Student: A methionine, oily and flexible, sits among polar and charged neighbours on a helix of RecX, a regulatory protein from Alphaproteobacteria. How does a 70-residue minibinder fare against that site?

The target is: MDHTMPQGTDGRRRFADTVRIEAMNGGFIRADEERRLLQDGMARYNLSLEEARGVLLSTVNDQGFSLQRATEAEIRDLILVQSARNRGRRLSKAEFQQAVEMYRAKTKGRVTVDEARLRVKAIMDENNVQPKRAGWVIRSRRWYNSIKAT

The starting binder is: NKRIKIIKRLKNELYRVRDEMLKYAYKFMETGDKKYKKISDKYHKEYIRLKRELEKEIEALKKALKKKKQ

Backbone model:
């Protein structure tokens, strides 16, 4: 196998280089960027879907990159586990805020708070997870009026 | 010219097959359903075949154009 290389072996290496270059500036690969990279792996470098996914994931792990799709799958699993503990598949405001904080931590702050909140809400909506009612007691003014002893 | 028409037809078919390949690849990624992987792999084989045919026709066109210039 001396002077003919398998097309997949050369294509795998070149695709890995492409992934490294494309994600170098932020280390966070958005879902649409991942789609374009997989398209390149399959169409440009002649990789099968499994080969392209495998090379992408290996490169991501080796470089310490984050994938938006993988991050959102982890957040979805968290939301589903937490909502299963609550009656009616609901998520409290505190649990929602925890999911947003985890989303931002996993993306190393490359996603804004507002974007993370929108994505977590979308995940809840897509999985039929409802928000719990936040506390509805308005106490601040009346209990202040009772404090006059000083 | 016949060859140019063949190249255009091959390009159009190549893009159609590519789009089908990627469509079912993403359906498999979304659902985990192996029937979509099987369909995507089938289109991938056809995509590679069409790509080779297109490359062959483009090379033949280049040779014909060189012959005309001489």
């Amino acid at each position: 196998m001396d002077h003919t290389m398998p097309q997949g072996t050369d294509g795998r290496r070149r695709f890995a280089d492409t992934v490294r270059i494309e994600a170098m500036n932020g280390g966070f690969i958005r879902a649409d960027e991942e789609r374009r990279l997989l398209q390149d792996g399959m169409a440009r470098y002649n990789l099968s879907l499994e080969e392209a996914r495998g090379v992408l994931l290996s490169t991501v792990n080796d470089q310490g990159f984050s994938l938006q799709r993988a991050t959102e799958a982890e957040i979805r699993d968290l939301i589903l586990v937490q909502s299963a503990r609550n009656r009616g598949r609901r998520l409290s405001k505190a649990e929602f805020q925890q999911a947003v904080e985890m989303y931002r931590a996993k993306t190393k702050g490359r996603v804004t708070v507002d974007e993370a909140r929108l994505r977590v809400k979308a995940i809840m909506d897509e999985n039929n997870v409802q928000p719990k009612r936040a506390g509805w007691v308005i106490r601040s003014r009346r209990w202040y009026n009772s404090i006059k002893a000083t | 010219n016949k060859r140019i028409k063949i190249i255009k037809r091959l390009k159009n078919e190549l893009y159609r097959v590519r789009d089908e390949m990627l469509k079912y690849a993403y359906k498999f990624m979304e659902t985990g359903d192996k029937k979509y992987k099987k369909i995507s792999d089938k289109y991938h084989k056809e995509y590679i075949r069409l790509k080779r045919e297109l490359e062959k026709e483009i090379e033949a066109l280049k040779k014909a154009l060189k012959k005309k210039k001489q």

Tutor: All the structures and effects here are computed, with the modelled interface judged in place of any measurement. Each step changes the parent sequence, meaning the best binder so far. The first parent has no reliable predicted placement on RecX.

Student: Does H44F enhance binding?

Tutor: No, predicted binding falls. An aromatic hydrocarbon replaces a polar ring on the binder's second helix, but neither version docks convincingly, so contacts cannot explain it.

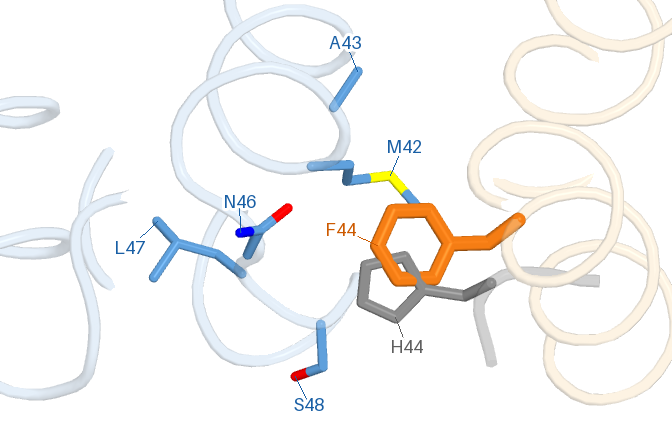
H44F near target M42, N46 and L47, with the old side chain gray, the new one orange and target residues blue. In every panel, a dashed line is a polar contact in that particular model; the text follows the consensus of the predictions, so the two can differ.

Student: Would A25V mature affinity?

Tutor: No, it erodes predicted affinity. Valine adds branched bulk to the first helix, and the binder still finds no dependable position.

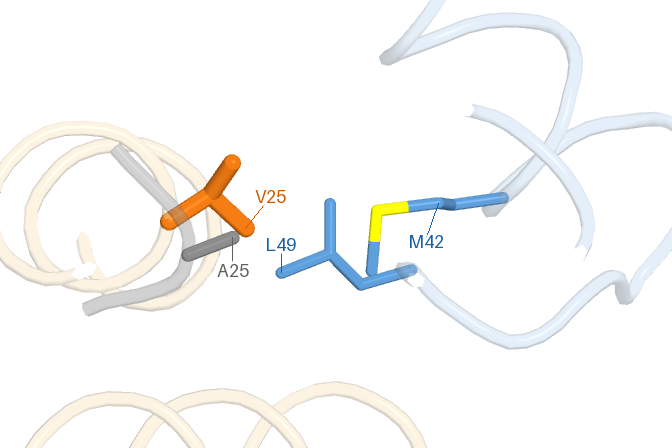
A25V beside target M42 and L49.

Student: Does M21Q+Y47F reduce affinity?

Tutor: Yes, the model says it does. The first helix gains an amide and the second loses a hydroxyl, with docking still too uncertain to show why that hurts.

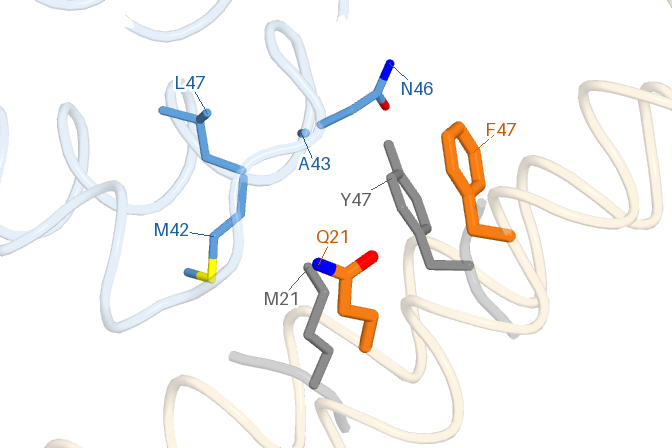
M21Q+Y47F near target M42, A43, N46 and L47.

Student: Is M21E+Y47W expected to keep, gain or lose binding?

Tutor: It is expected to lose binding. The same positions take a negative charge and a larger ring, again without a trustworthy placement.

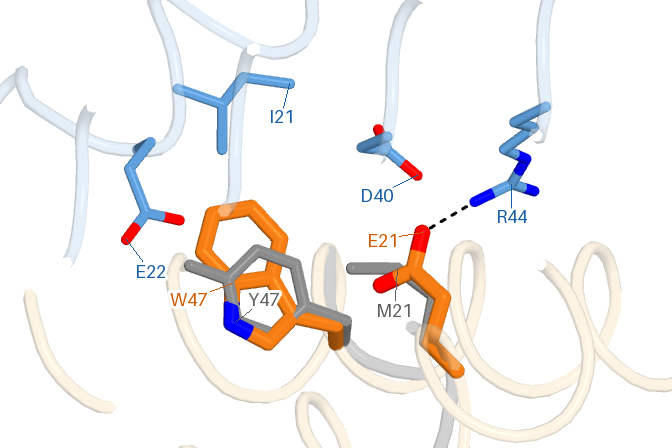
M21E+Y47W near target I21, E22, D40 and R44, with the old binder laid onto the new pose.

Student: Suppose A25E+K51R is introduced. What happens?

Tutor: Predicted binding weakens. An acid enters the first helix and one base replaces another on the second. Docking stays unresolved, and the starting sequence remains the parent.

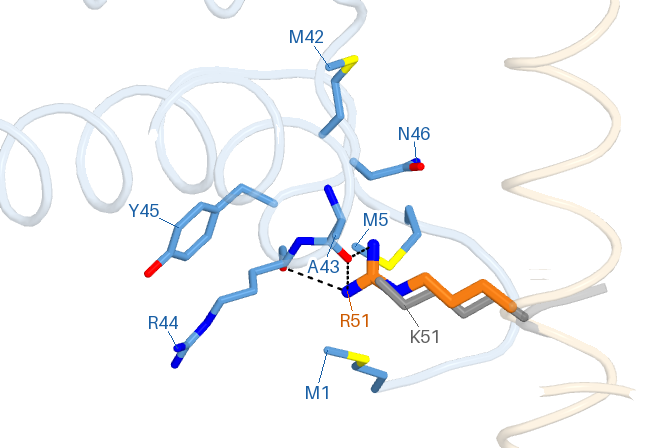
K51R near target M5, A43 and N46.

Student: Does L22Y+K37L enhance binding?

Tutor: Yes, predicted binding improves greatly, and a definite interface appears. Binder Y22, on the first helix, rests against target Q39, M42 and A43. Binder L37, on the second, meets target L49 and E50. A broad ring and a leucine plausibly help bury the target's hydrophobic surface, though their shares cannot be separated. This becomes the parent sequence.

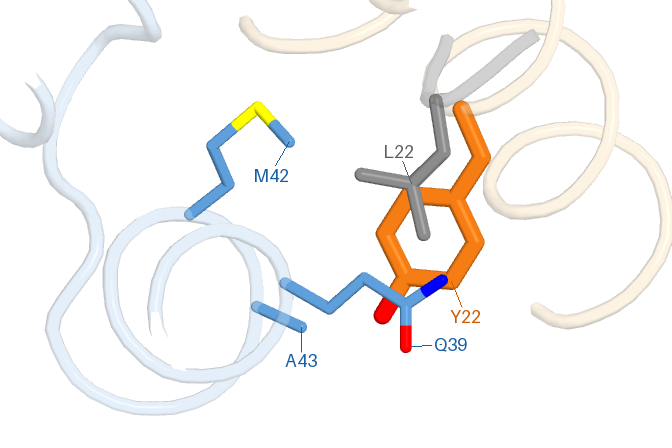
L22Y beside target Q39, M42 and A43.

Student: Would A25M count as affinity maturing?

Tutor: Yes, predicted affinity rises. Alanine reaches only target M42, whereas methionine also reaches L38 and L49. Binder F28 gains target R53, and binder M29 shifts from target L49 to E34 and R35. A long, flexible chain probably fills this oily patch in a way the short valine, tried in the undocked start, may not. A25M joins the parent sequence.

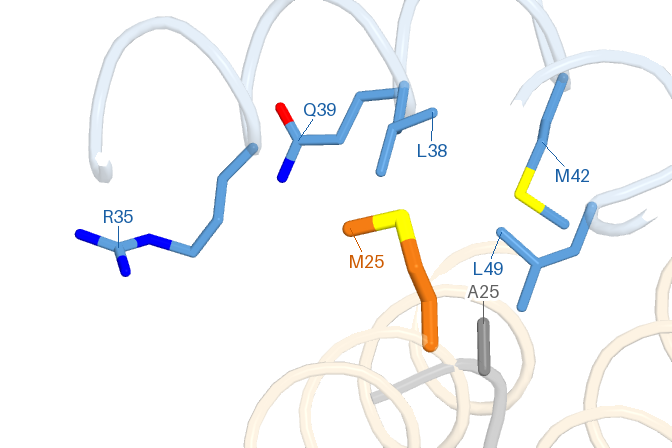
A25M among target L38, M42 and L49.

Student: Does S40L+K51M reduce affinity?

Tutor: Yes, in the prediction. On the second helix, leucine presses against target M42 and L49, which serine only grazes. But methionine gives up the lysine's hydrogen bonds to target N46 and the A43 backbone, and merely brushes target M5. Binder F28, M29 and L37 also lose contacts. These losses may outweigh the added packing.

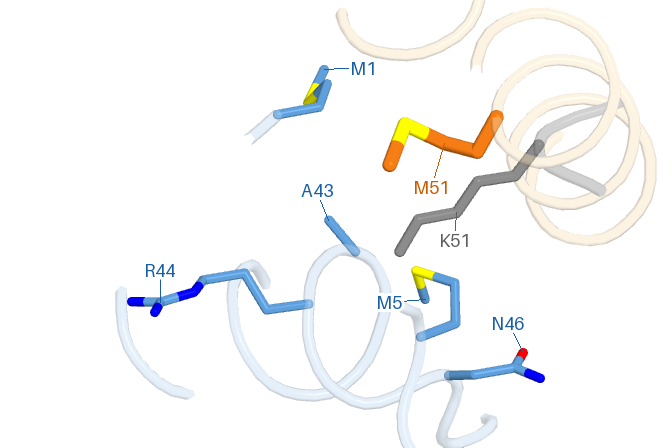
K51M near target M5, A43 and N46.

Student: Should M21E+M25I keep, gain or lose binding?

Tutor: It is predicted to lose a great deal, with no settled docking left. Both parent methionines touch target M42, and binder M25 also covers target L38 and L49. A charge beside that patch, a shorter branched chain within it, or both could be responsible.

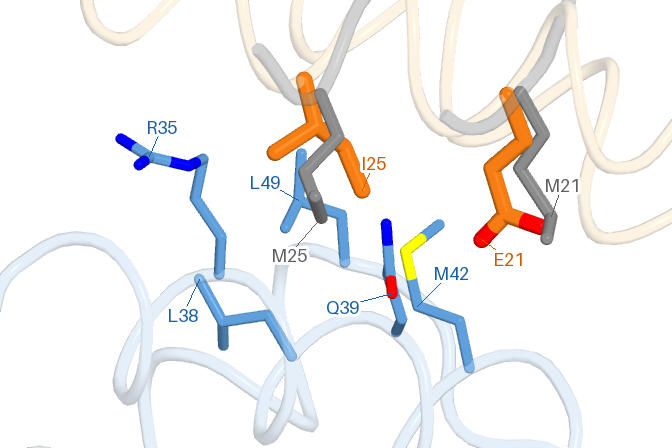
M21E+M25I near target L38, M42 and L49, with the variant laid onto the parent's pose.

Student: What happens with M29L+S40T?

Tutor: Probably little change in predicted binding. On the first helix, leucine keeps target L38 but drops the methionine's contacts with E34 and R35. Threonine fits more closely than serine against target M42 and L49, while binder D41 loses contacts with target S48 and L49. Gains and losses may cancel, and the parent stays.

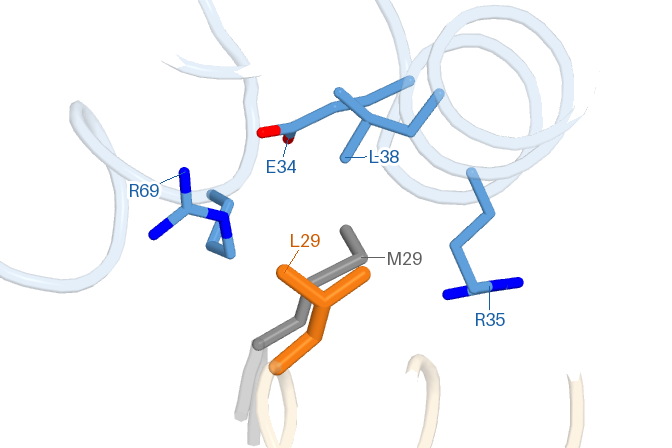
M29L near target E34, R35, L38 and R69.

Student: Does S40D+K51Y enhance binding?

Tutor: No, predicted binding drops sharply and the placement becomes unreliable. Aspartate would put a charge beside target M42 and L49, and tyrosine removes the lysine that bonds to target A43 and N46. Either could do the damage.

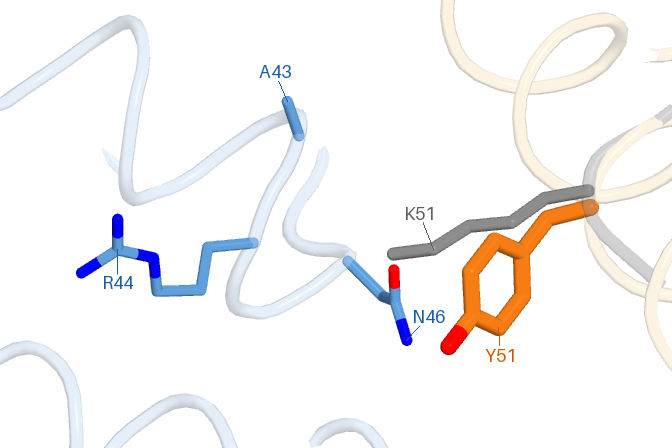
K51Y near target A43, R44 and N46, with the variant laid onto the parent's pose.

Student: Would M29Q mature affinity?

Tutor: No, modelled affinity erodes. Glutamine forms a hydrogen bond to target E34 but abandons the packing against E34, R35 and L38. Binder Y22 gains target M42, while binder D41 loosens from target S48 and L49. Methionine and leucine both cover target L38, which suggests that nonpolar contact is worth more here than the new bond.

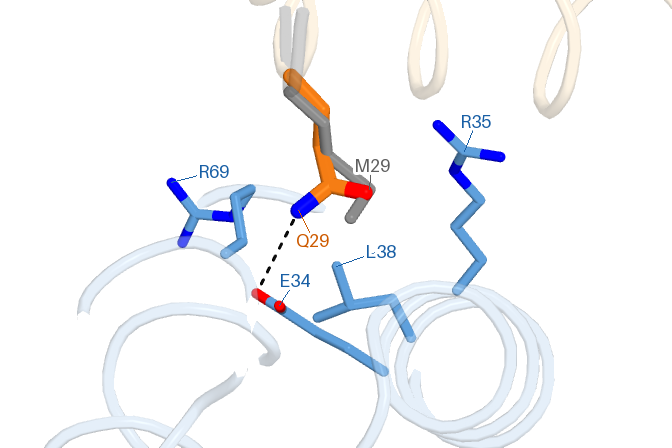
M29Q near target E34, R35 and L38.

Student: Does Y22V+M25R reduce affinity?

Tutor: Yes, steeply in the model, which no longer places the binder with any certainty. Valine removes the ring lying on target Q39, and arginine brings charge toward target L38, M42 and L49. Both look unfavorable, but neither is isolated.

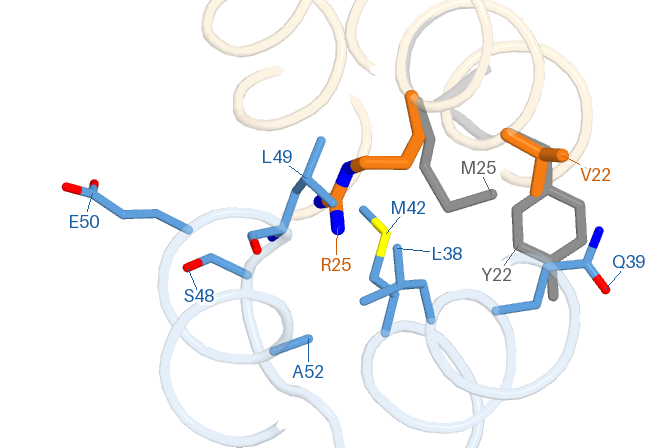
Y22V+M25R near target L38, Q39, M42 and L49, with the variant laid onto the parent's pose.

Student: Is Y22N+S40H likely to keep, gain or lose binding?

Tutor: A large loss is predicted, along with the defined docking. Asparagine offers target Q39 less surface than tyrosine, and histidine may crowd target M42 and L49, which serine only just reaches.

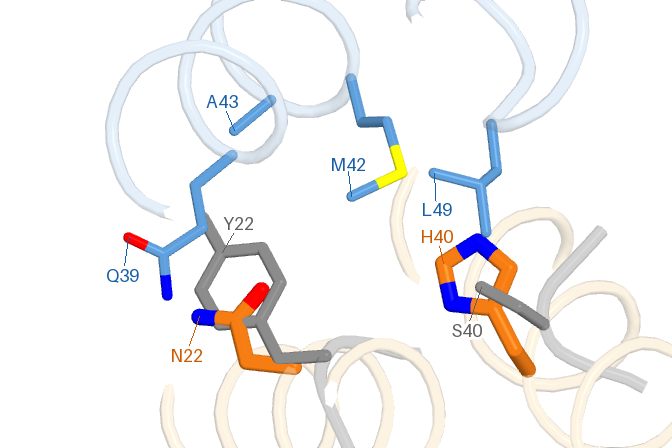
Y22N+S40H near target Q39, M42, A43 and L49.

Student: Suppose D41E+I48Y goes in. What follows?

Tutor: Predicted binding weakens greatly. Both sit on the second helix. Isoleucine touches only target N46, while tyrosine adds M5 and A43 and bonds to the A43 and N46 backbone. Yet glutamate loses the aspartate's packing on target S48 and L49 and its bonds to the L49 and E50 backbone, while staying near the like charge of E50. Binder H44 loses target S48, and binder K51 its bond to target N46. The longer acid may miss a precise backbone fit, though tyrosine could also disturb its neighbours.

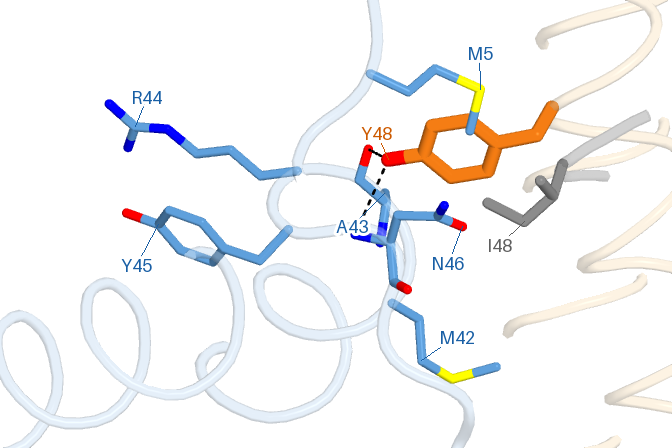
I48Y near target M5, A43 and N46.

Student: Does Y22H+I48Q enhance binding?

Tutor: No, predicted binding falls a long way and no credible docking remains. A smaller, more polar ring replaces the one against target Q39, and an amide replaces the hydrocarbon against target N46. Lost packing at either spot could explain it.

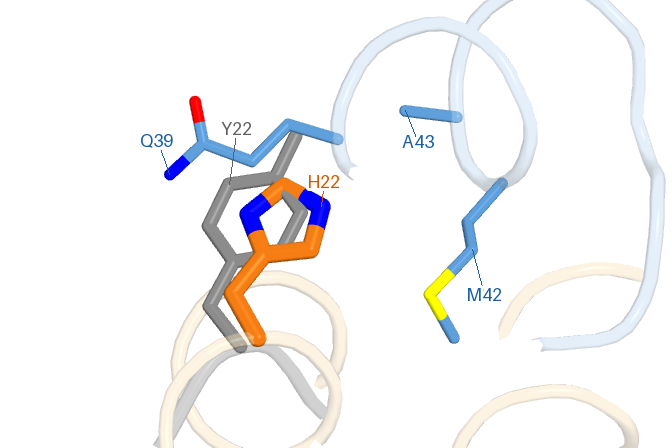
Y22H near target Q39, M42 and A43, with the variant laid onto the parent's pose.

Student: Would H44M be affinity maturing?

Tutor: No, predicted affinity erodes severely and the binder loses its clear placement. Histidine hydrogen-bonds to the backbone of target M42 and L47, and nestles against those residues, N46 and S48. Like the earlier phenylalanine, methionine lacks the ring nitrogens for such bonds, which probably matters.

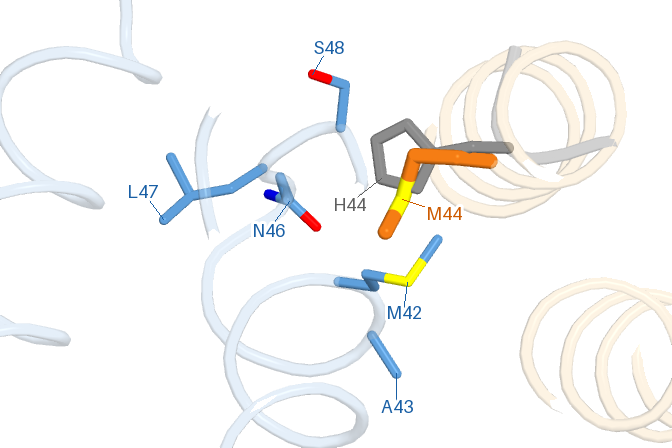
H44M near target M42, N46, L47 and S48, with the variant laid onto the parent's pose.

Student: Does M29L+I48M reduce affinity?

Tutor: No, it raises predicted affinity. Leucine keeps target L38 and trades E34 and R35 for R69. Methionine keeps the isoleucine's contact with target N46 and extends to target M5, though binder H44 loses target N46. Since M29L with S40T is about neutral, I48M may supply the gain, but neither change is tested alone. Both are kept.

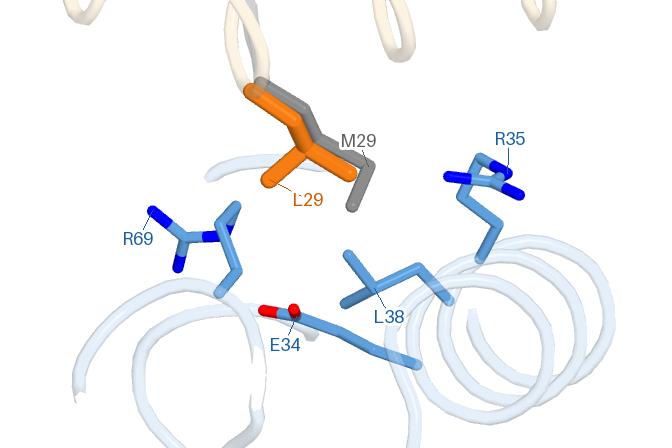
M29L near target E34, R35, L38 and R69.

Student: Which design is best overall?

Tutor: That last one, carrying L22Y+A25M+M29L+K37L+I48M. It has a confidently modelled interface and far better predicted binding than the start.

Its sequence is: NKRIKIIKRLKNELYRVRDEMYKYMYKFLETGDKKYLKISDKYHKEYMRLKRELEKEIEALKKALKKKKQ

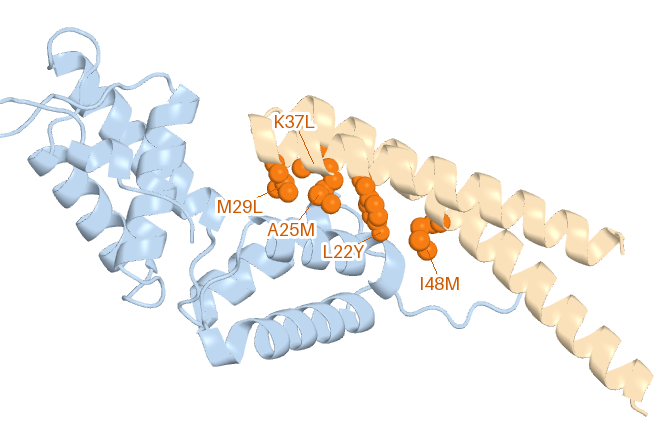
The final complex, with the target pale blue, the binder pale orange and side chains that differ from the start as orange spheres.

Student: So what does this target want from a binder?

Tutor: The predictions favor nonpolar cover over target L38, M42 and L49, supplied by binder M21, M25, L29 and L37, with methionine at 25 the best-supported choice. They favor tyrosine at binder 22 against target Q39, although every replacement comes with a second change. Binder Y26 also bonds to target Q39, and binder F28 lies against target R53.

Around the target loop from N46 to S48, they favor polar side chains that reach the backbone: binder D41, K51 and especially H44. Binder M48 adds flexible packing toward target M5 and N46.

They argue against glutamine at binder 29 and against giving up those backbone bonds for extra packing. More tentatively, since the evidence comes from paired changes, they disfavor charge at binder 21, 25 or 40, bulk at 40, and a smaller side chain at 22.